Designing a minibinder against a DUF1642 domain-containing protein from Aerococcaceae

Target sequence: MGIFDLFKRKKNVKVEHENTQPTQVTEDFVGLKLSTNTLNVIEPTNEQINQAAEVAINAFDEFVLLEWRSQGGQFAFIQGIGFGTSYRLEYAPIGSQAGYAYVVEGVSLEDAQSYFFEFAEQHKVNFDASWQWQAIV

Starting binder, 86 residues: MEEESDREQRRHLRYMRIVQAIMRRVARELYNSGGEITEEALLEALQREINRVVPDDEDRAFMLRYVGRYVPYFVQRLREHRRRQQ

In silico complex, binder last:
Amino acid sequence: MGIFDLFKRKKNVKVEHENTQPTQVTEDFVGLKLSTNTLNVIEPTNEQINQAAEVAINAFDEFVLLEWRSQGGQFAFIQGIGFGTSYRLEYAPIGSQAGYAYVVEGVSLEDAQSYFFEFAEQHKVNFDASWQWQAIV
Amino acid sequence: MEEESDREQRRHLRYMRIVQAIMRRVARELYNSGGEITEEALLEALQREINRVVPDDEDRAFMLRYVGRYVPYFVQRLREHRRRQQ
């Protein structure tokens, strides 16, 4: 998988596998997309999502990002940033103000994977009062 | 309205992804250098790299603001990782 990602940027496809330079070209996609620093997968499997989450929780240079875009242009995302044994999660539902998200910290790997799975299936997550709406930029 | 906010959120996320790629590269270089890991060292390295590779003034300002928010978290991650390796 890692070696495969190193060579994929030669292809003119809608999936970006590594972005080491700023670009003005916006990748078009419809559906679900998984991104990490080494992967960009359209319509990822649950196993791919779980594996990405297992890697990223304890990797100082990784993250997990799930994006969803409907055919009508709706957009939502959830991102996980790992701190060894827990995640910070950032969730932006459809229609949310740009640059803001619901944020929670101290989330176990198992709970983060459950939230990622929920987002992958429903394109939203059921969150509680521990999540705080705040600027993330 | 809703479509516009979603488009703007997606655009912001695109910039965040670019910054995250830069942070990955810079953080790994700082970690591999063996030197002291501080917020000042990481921030300076990130600012230098963003200024070098991001030509547009607005994009650069956005990305510099983003890194300033997240540098403490990355330093924590780097220090934790180094501690576990000892």

The starting binder meets the target through two helices. Helix 1 runs from the target's G95 to Y100 loop, across strands carrying L65, F75 and F77, to a loop bearing F60. Helix 3 also reaches target F60, along with F83, R88, E90 and the chain's end at I136 and V137. All structures and outcomes here are computed, not measured, with each effect judged by comparing modelled interfaces. Every variant is compared with the parent sequence, the best design up to that point, and all replacements are in the binder.

What does Q9V+L13I do in helix 1? Predicted affinity decreases. Binder Q9 lies against target F75 and F77 while hydrogen bonding to S96 and the backbone of Q97, G99 and Y100. Valine keeps the aromatic contacts but has no amide for those bonds, and I13 loses touch with target L65. Either loss could matter.

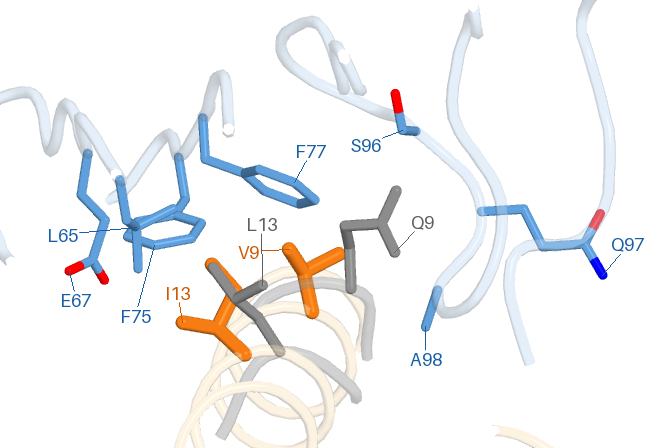
Q9V+L13I near target L65, F75, F77 and S96, with old side chains gray, new ones orange and target residues blue. Only one of the repeated predictions is pictured each time, with dashes for its possible hydrogen bonds; the text follows the consensus of the predictions, so the two can differ.

How does Q9L+Y73F, spanning both helices, compare? It ranks lower. Leucine fits against target F75, F77 and A92 but cannot hydrogen bond to the loop. Binder F73 stays on target F83, while the tyrosine's bonds to R88 and E105 disappear. Both replacements remove polar groups, so their effects cannot be separated.

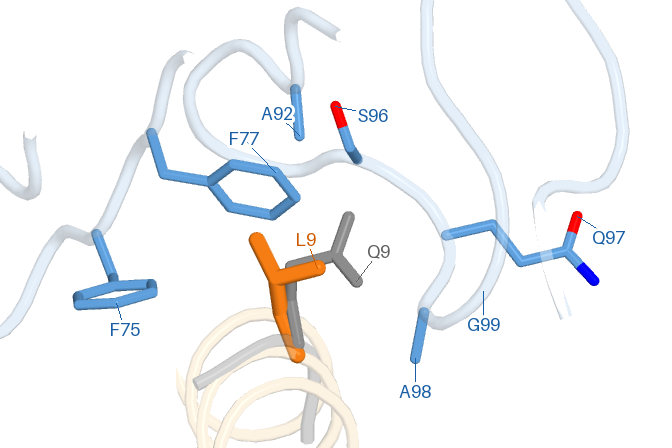
Q9L beside target F75, F77, A92 and the S96 to G99 loop.

What happens with R69Y+Q76K in helix 3? Predicted binding is improved, and this becomes the parent sequence. Binder R69 gives up hydrogen bonds to the backbone of target A135 and V137 for a tyrosine that only grazes R88 and Q134, and K76 leaves target F83. Small contacts appear elsewhere, including binder Y66 with target V137, but they do not clearly explain the gain.

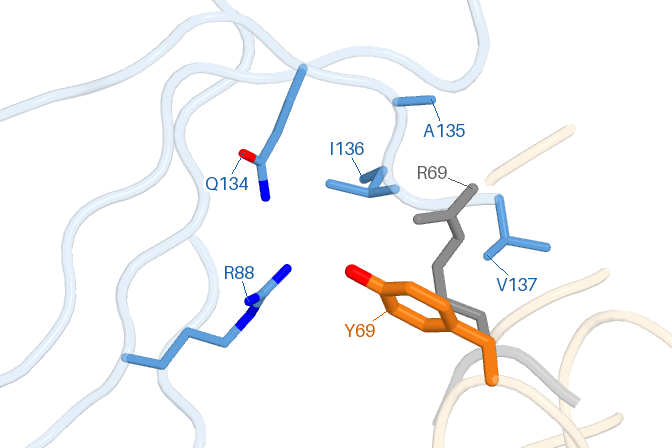
R69Y near target R88 and Q134 to V137.

What is the effect of Q9M+R14K in helix 1? Predicted affinity decreases sharply. Of the glutamine's target partners, methionine retains only F75, and the binder shifts. Neither residue at binder position 14 makes a steady contact, so the likelier cause is the loss of the amide that ties helix 1 to the target loop.

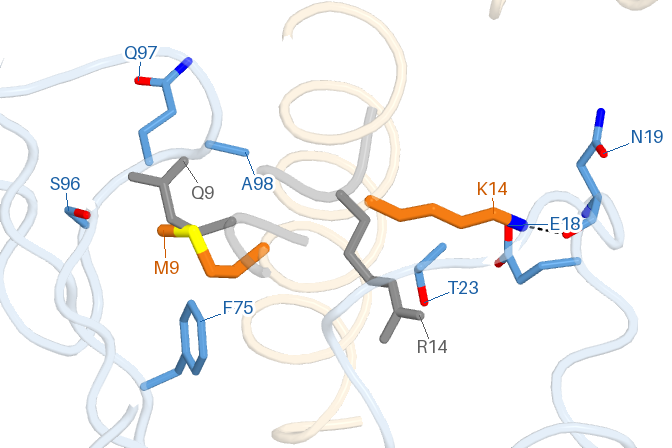
Q9M+R14K with target E18, N19, T23, F75 and S96 to A98.

And D6P+R14Q, in the same helix? This variant ranks lower. Binder D6 rests against target Q74 and F75 and hydrogen bonds to the backbone of F75 and G95. Proline holds none of these contacts and may also disturb the helix. The binder moves, and its Q14 only brushes the target's N-terminal region.

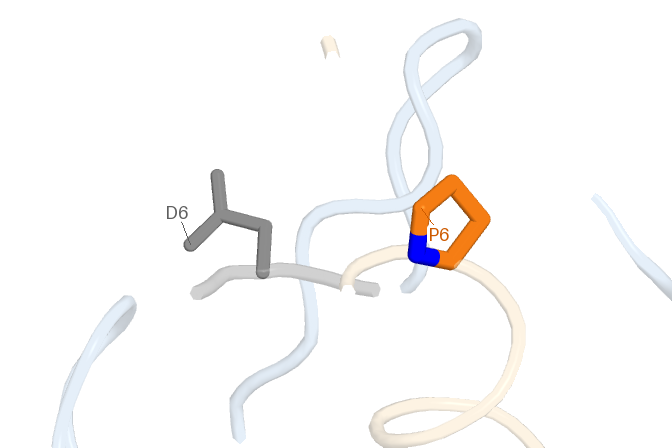
D6P, with the old binder overlaid on the new pose and no target residue near enough to draw.

Where does M16R+H81Y lead? Predicted affinity increases, and both replacements are carried forward. In helix 1, R16 keeps the methionine's contact with target I136 and adds a salt bridge to E90. In helix 3, Y81 sits on target F60 as histidine did. The charge pair is a plausible contributor, although the pose also changes and neither replacement is tested alone.

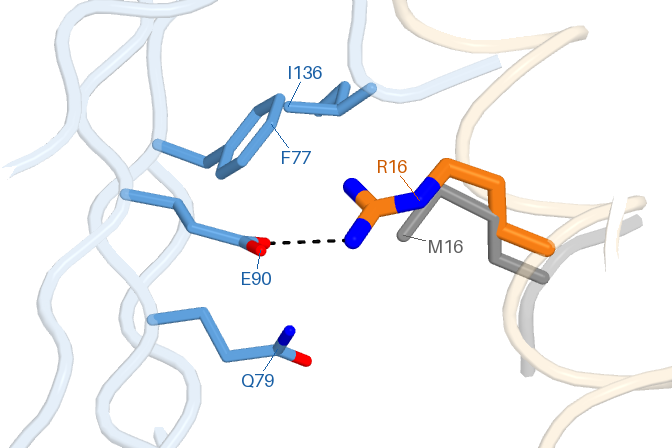
M16R among target F77, Q79, E90 and I136.

How does D6T+Y70R fare? Predicted binding is greatly reduced. Threonine stays against target Q74 and F75 without the aspartate's backbone bonds, and binder Q9 loses its bonds to the loop backbone as the pose shifts. In helix 3, R70 forms a salt bridge with target E90, but drops the tyrosine's bond to I136 and brings positive charge close to R88. A new salt bridge need not mean a better interface.

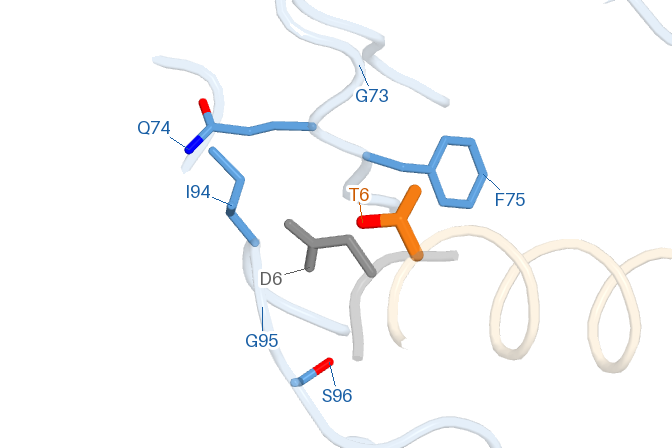
D6T between target G73 to F75 and I94 to S96.

What comes of Q20H+R77P? The variant ranks far lower. Binder R77, in helix 3, hydrogen bonds to the backbone of target A59, F60, E62 and G82, whereas proline merely touches F83 and is poorly suited to a helix. Position 20 in helix 1 makes only slight contact before and after. Losing the arginine's network probably dominates, and the binder settles differently.

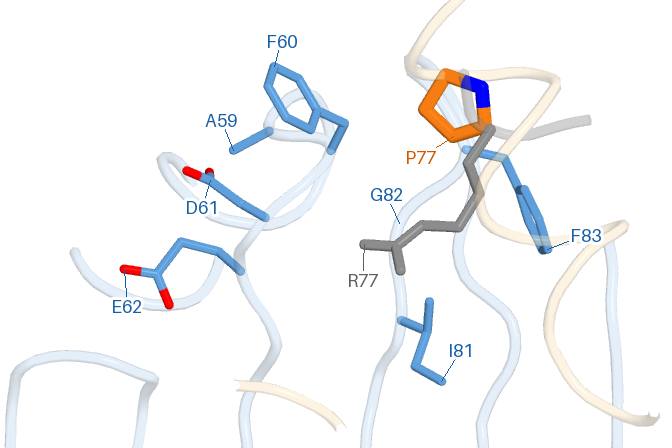
R77P near target A59 to E62 and I81 to F83.

What does H12Q+D59A change? Predicted affinity decreases. Binder Q12 stays beside target A98 and gains a bond to the G99 backbone, but nearby Q9 loses its bonds to target Q97 and Y100. A59, in helix 3, makes only a glancing contact with target L6. The new bond may come at the expense of more useful ones.

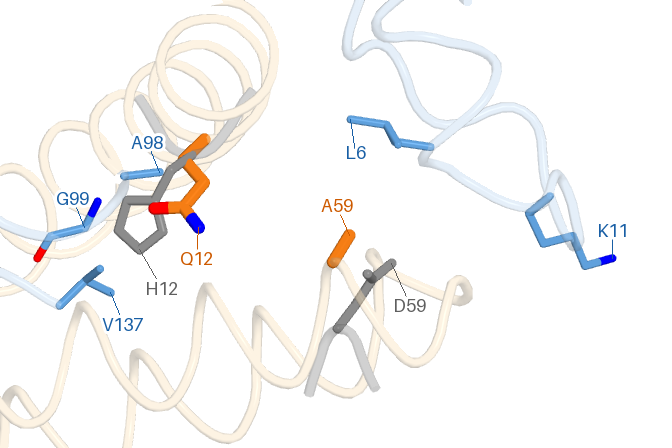
H12Q+D59A with target L6, K11, A98, G99 and V137.

How does S5W+D6G perform near the start of helix 1? Predicted binding is reduced. Tryptophan leans on target G95 where serine hydrogen bonded to its backbone, and glycine gives up the aspartate's bonds to F75 and G95. Binder Q9 also loses part of its hold. Bulk at position 5 appears not to make up for these polar contacts.

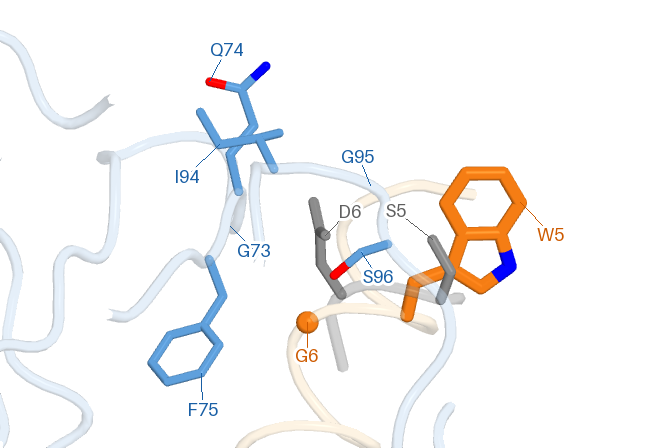
S5W+D6G beside target G73 to F75 and I94 to S96.

What about E2P+R10I, also in helix 1? Predicted binding is essentially unchanged, so the parent sequence stays. Binder P2 just skims target G95. Isoleucine keeps the arginine's contacts with target R69 and F75 while removing a positive charge next to R69. That apparent repulsion may cost little, since relieving it brings no clear gain in this pair.

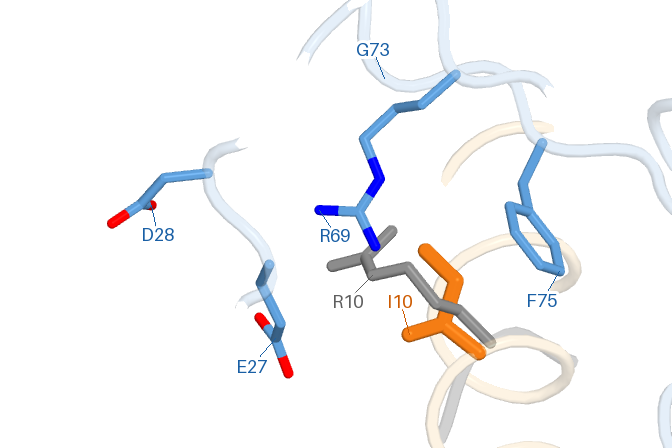
R10I near target E27, D28, R69, G73 and F75.

What follows from R24H+R25D, further along that helix? The variant ranks about level with the parent sequence and is not kept. Histidine touches target D61 and F63 just as arginine does, and binder position 25 goes from faint contact to no steady contact. Neither arginine seems essential here.

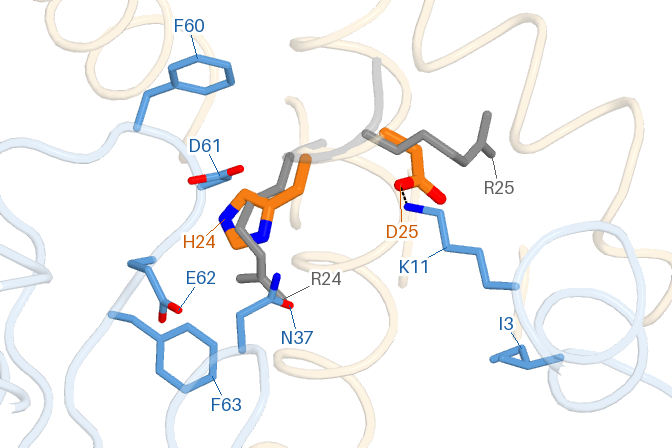
R24H+R25D with target I3, K11, N37 and F60 to F63.

How does helix 3 respond to Y73E+Y81L? Predicted affinity falls steeply. Glutamate still touches target F83 but loses the tyrosine's contact with R88, forming no salt bridge despite the opposite charge. Binder L81 remains on target F60, while binder R77 loses its bond to A59. The ring at position 73 may suit this surface better than a charge, though both tyrosines change together.

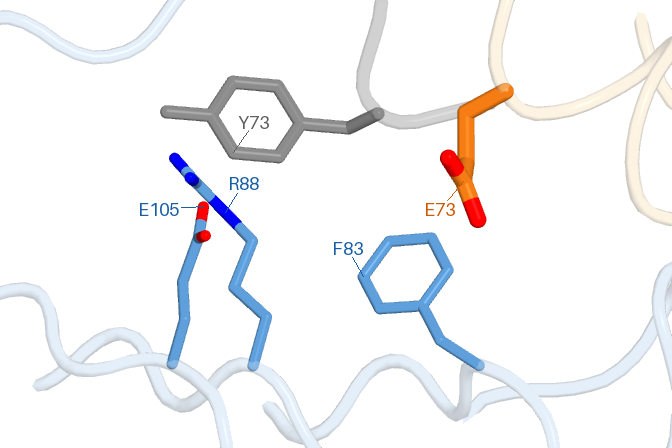
Y73E beside target F83, R88 and E105.

What is the result of Q9E+L78F? Predicted binding is strongly reduced. Glutamate has nearly the shape of glutamine but cannot donate hydrogen bonds to backbone carbonyls, and all of position 9's bonds to the target loop vanish. In helix 3, F78 keeps the leucine's contact with target F60. Together with valine, leucine and methionine at position 9, this points to a need for the amide itself.

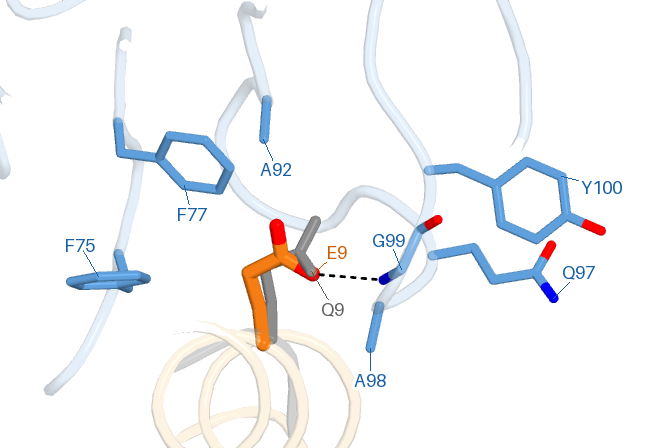
Q9E among target F75, F77, A92 and Q97 to Y100.

What do the helix 1 replacements E2Y+I22Y bring? The design ranks lower. Binder Y2 adds contact with target I94 and G95, and position 22 has no steady target partner either way. Elsewhere, binder R24 leaves target F63 and binder Y69 loses a bond to A135. The contacts offer no clear explanation for the drop.

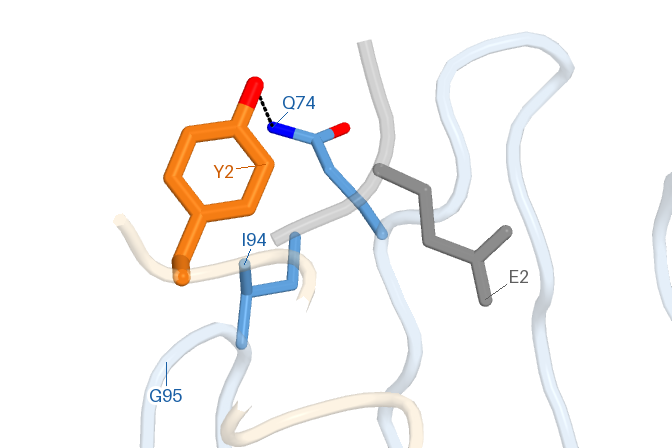
E2Y near target Q74, I94 and G95, with the old binder overlaid on the new pose.

How does Y73F+Y81Q compare in helix 3? Predicted affinity holds about steady, and the parent sequence is retained. Phenylalanine preserves the contacts with target F83 and R88, and glutamine still lies against target F60. This suggests that position 73 can spare its hydroxyl if the ring remains, and that position 81 need not be aromatic.

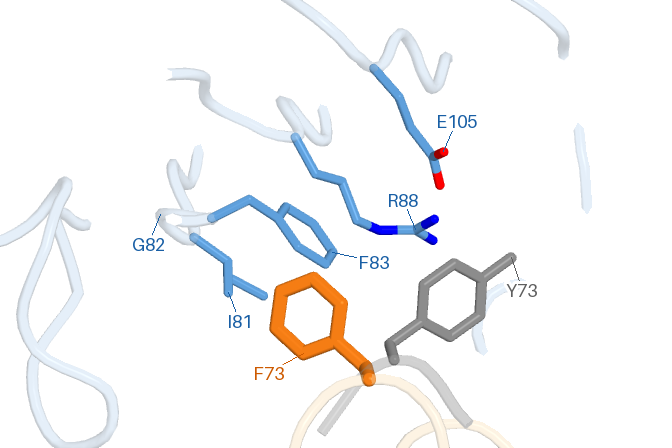
Y73F near target I81 to F83, R88 and E105.

What happens with Y31H+Q85W? Predicted binding is reduced. In helix 1, histidine still meets target F60, though with a smaller, more polar ring than tyrosine. W85, at the end of helix 3, scarcely reaches target N58. Poorer coverage of F60 is one possible cause, but the contacts do not settle it.

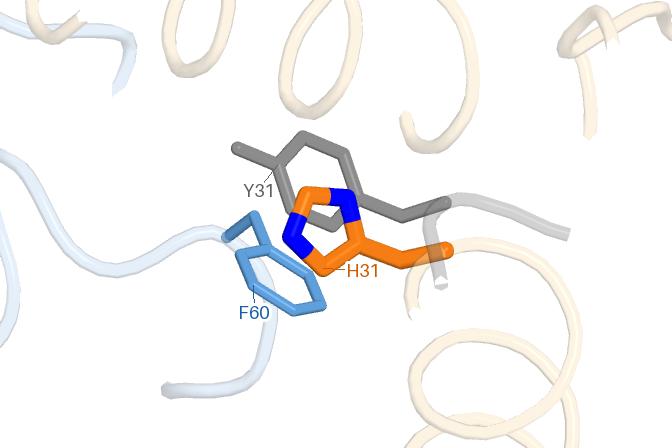
Y31H beside target F60.

What is the effect of H12R+Y66L? Predicted affinity increases, making this the parent sequence. Both positions keep their partners: binder R12 lies along target A98 and G99, and L66 in helix 3 meets target V137. The pose adjusts, bringing binder Q20 against target F63 and binder Y70 against I81, while Q9 loses its bonds to target S96 and Q97. The benefit may lie in the overall fit.

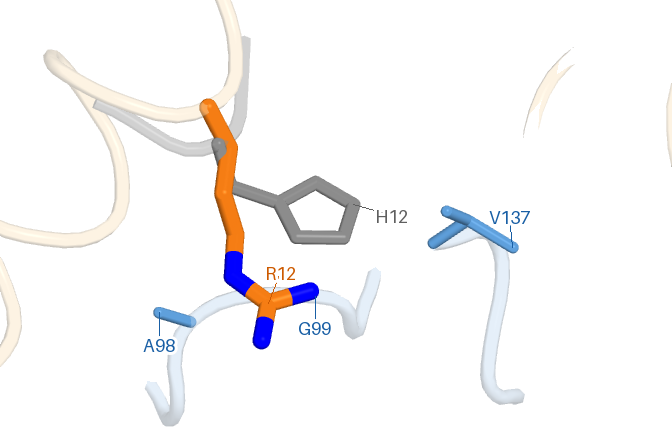
H12R near target A98, G99 and V137.

How does L13Q+Q20H fare in helix 1? It ranks higher and is carried forward. Binder Q13 keeps the leucine's contacts with target E67, F75 and F77 and also reaches L65, so a polar side chain fits this partly polar patch. H20 retains contact with target F63 and the bond to Q79, lies against Q79, and bonds through its backbone to N37. Binder R16 loses its salt bridge to target E90. Q20H also appeared in the much lower-ranked R77P variant, which strengthens the suspicion that proline caused that drop.

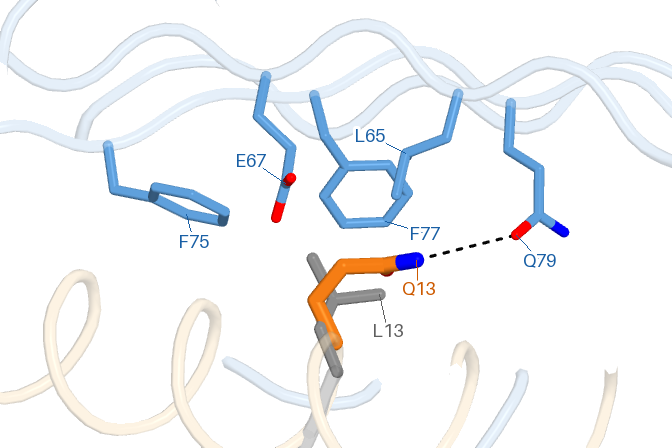
L13Q among target L65, E67, F75, F77 and Q79.

The best design overall combines H12R+L13Q+M16R+Q20H+Y66L+R69Y+Q76K+H81Y. It ranks far above the starting binder, and its interface is predicted with confidence.

Final sequence: MEEESDREQRRRQRYRRIVHAIMRRVARELYNSGGEITEEALLEALQREINRVVPDDEDRAFMLRLVGYYVPYFVKRLREYRRRQQ

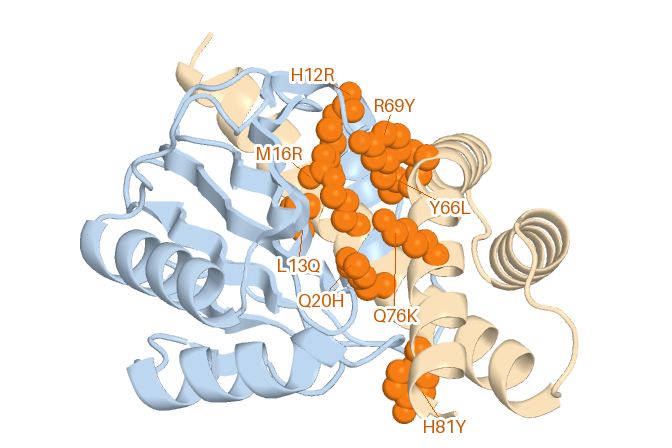
The final complex, with the target pale blue, the binder pale orange and side chains that differ from the start as orange spheres.

The predictions favor a binder that hydrogen bonds to this target's loop backbone while covering its exposed phenylalanines. In helix 1, that means aspartate at position 6, bonding to target F75 and G95, and glutamine at 9, bonding to G99 and Y100 while resting on F75 and F77. In helix 3, it means arginine at 77 for the backbone around target F60, an aromatic ring at 73 against F83 and R88, and tyrosine at 70 for E90. Binder Y31 and L78 help enclose target F60. The modelled gains come from R12 with L66, Q13 with H20, R16 with Y81, and Y69 with K76, always as pairs, while binder positions 10, 24, 25 and 81 appear more tolerant.

The predictions argue against a nonpolar or acidic residue at binder position 9, proline, glycine or threonine at 6, proline at 77, arginine at 70 and glutamate at 73, though each was tested alongside another replacement. Above all, they disfavor giving up the backbone hydrogen bonds of binder positions 6, 9 and 77 for added bulk or charge.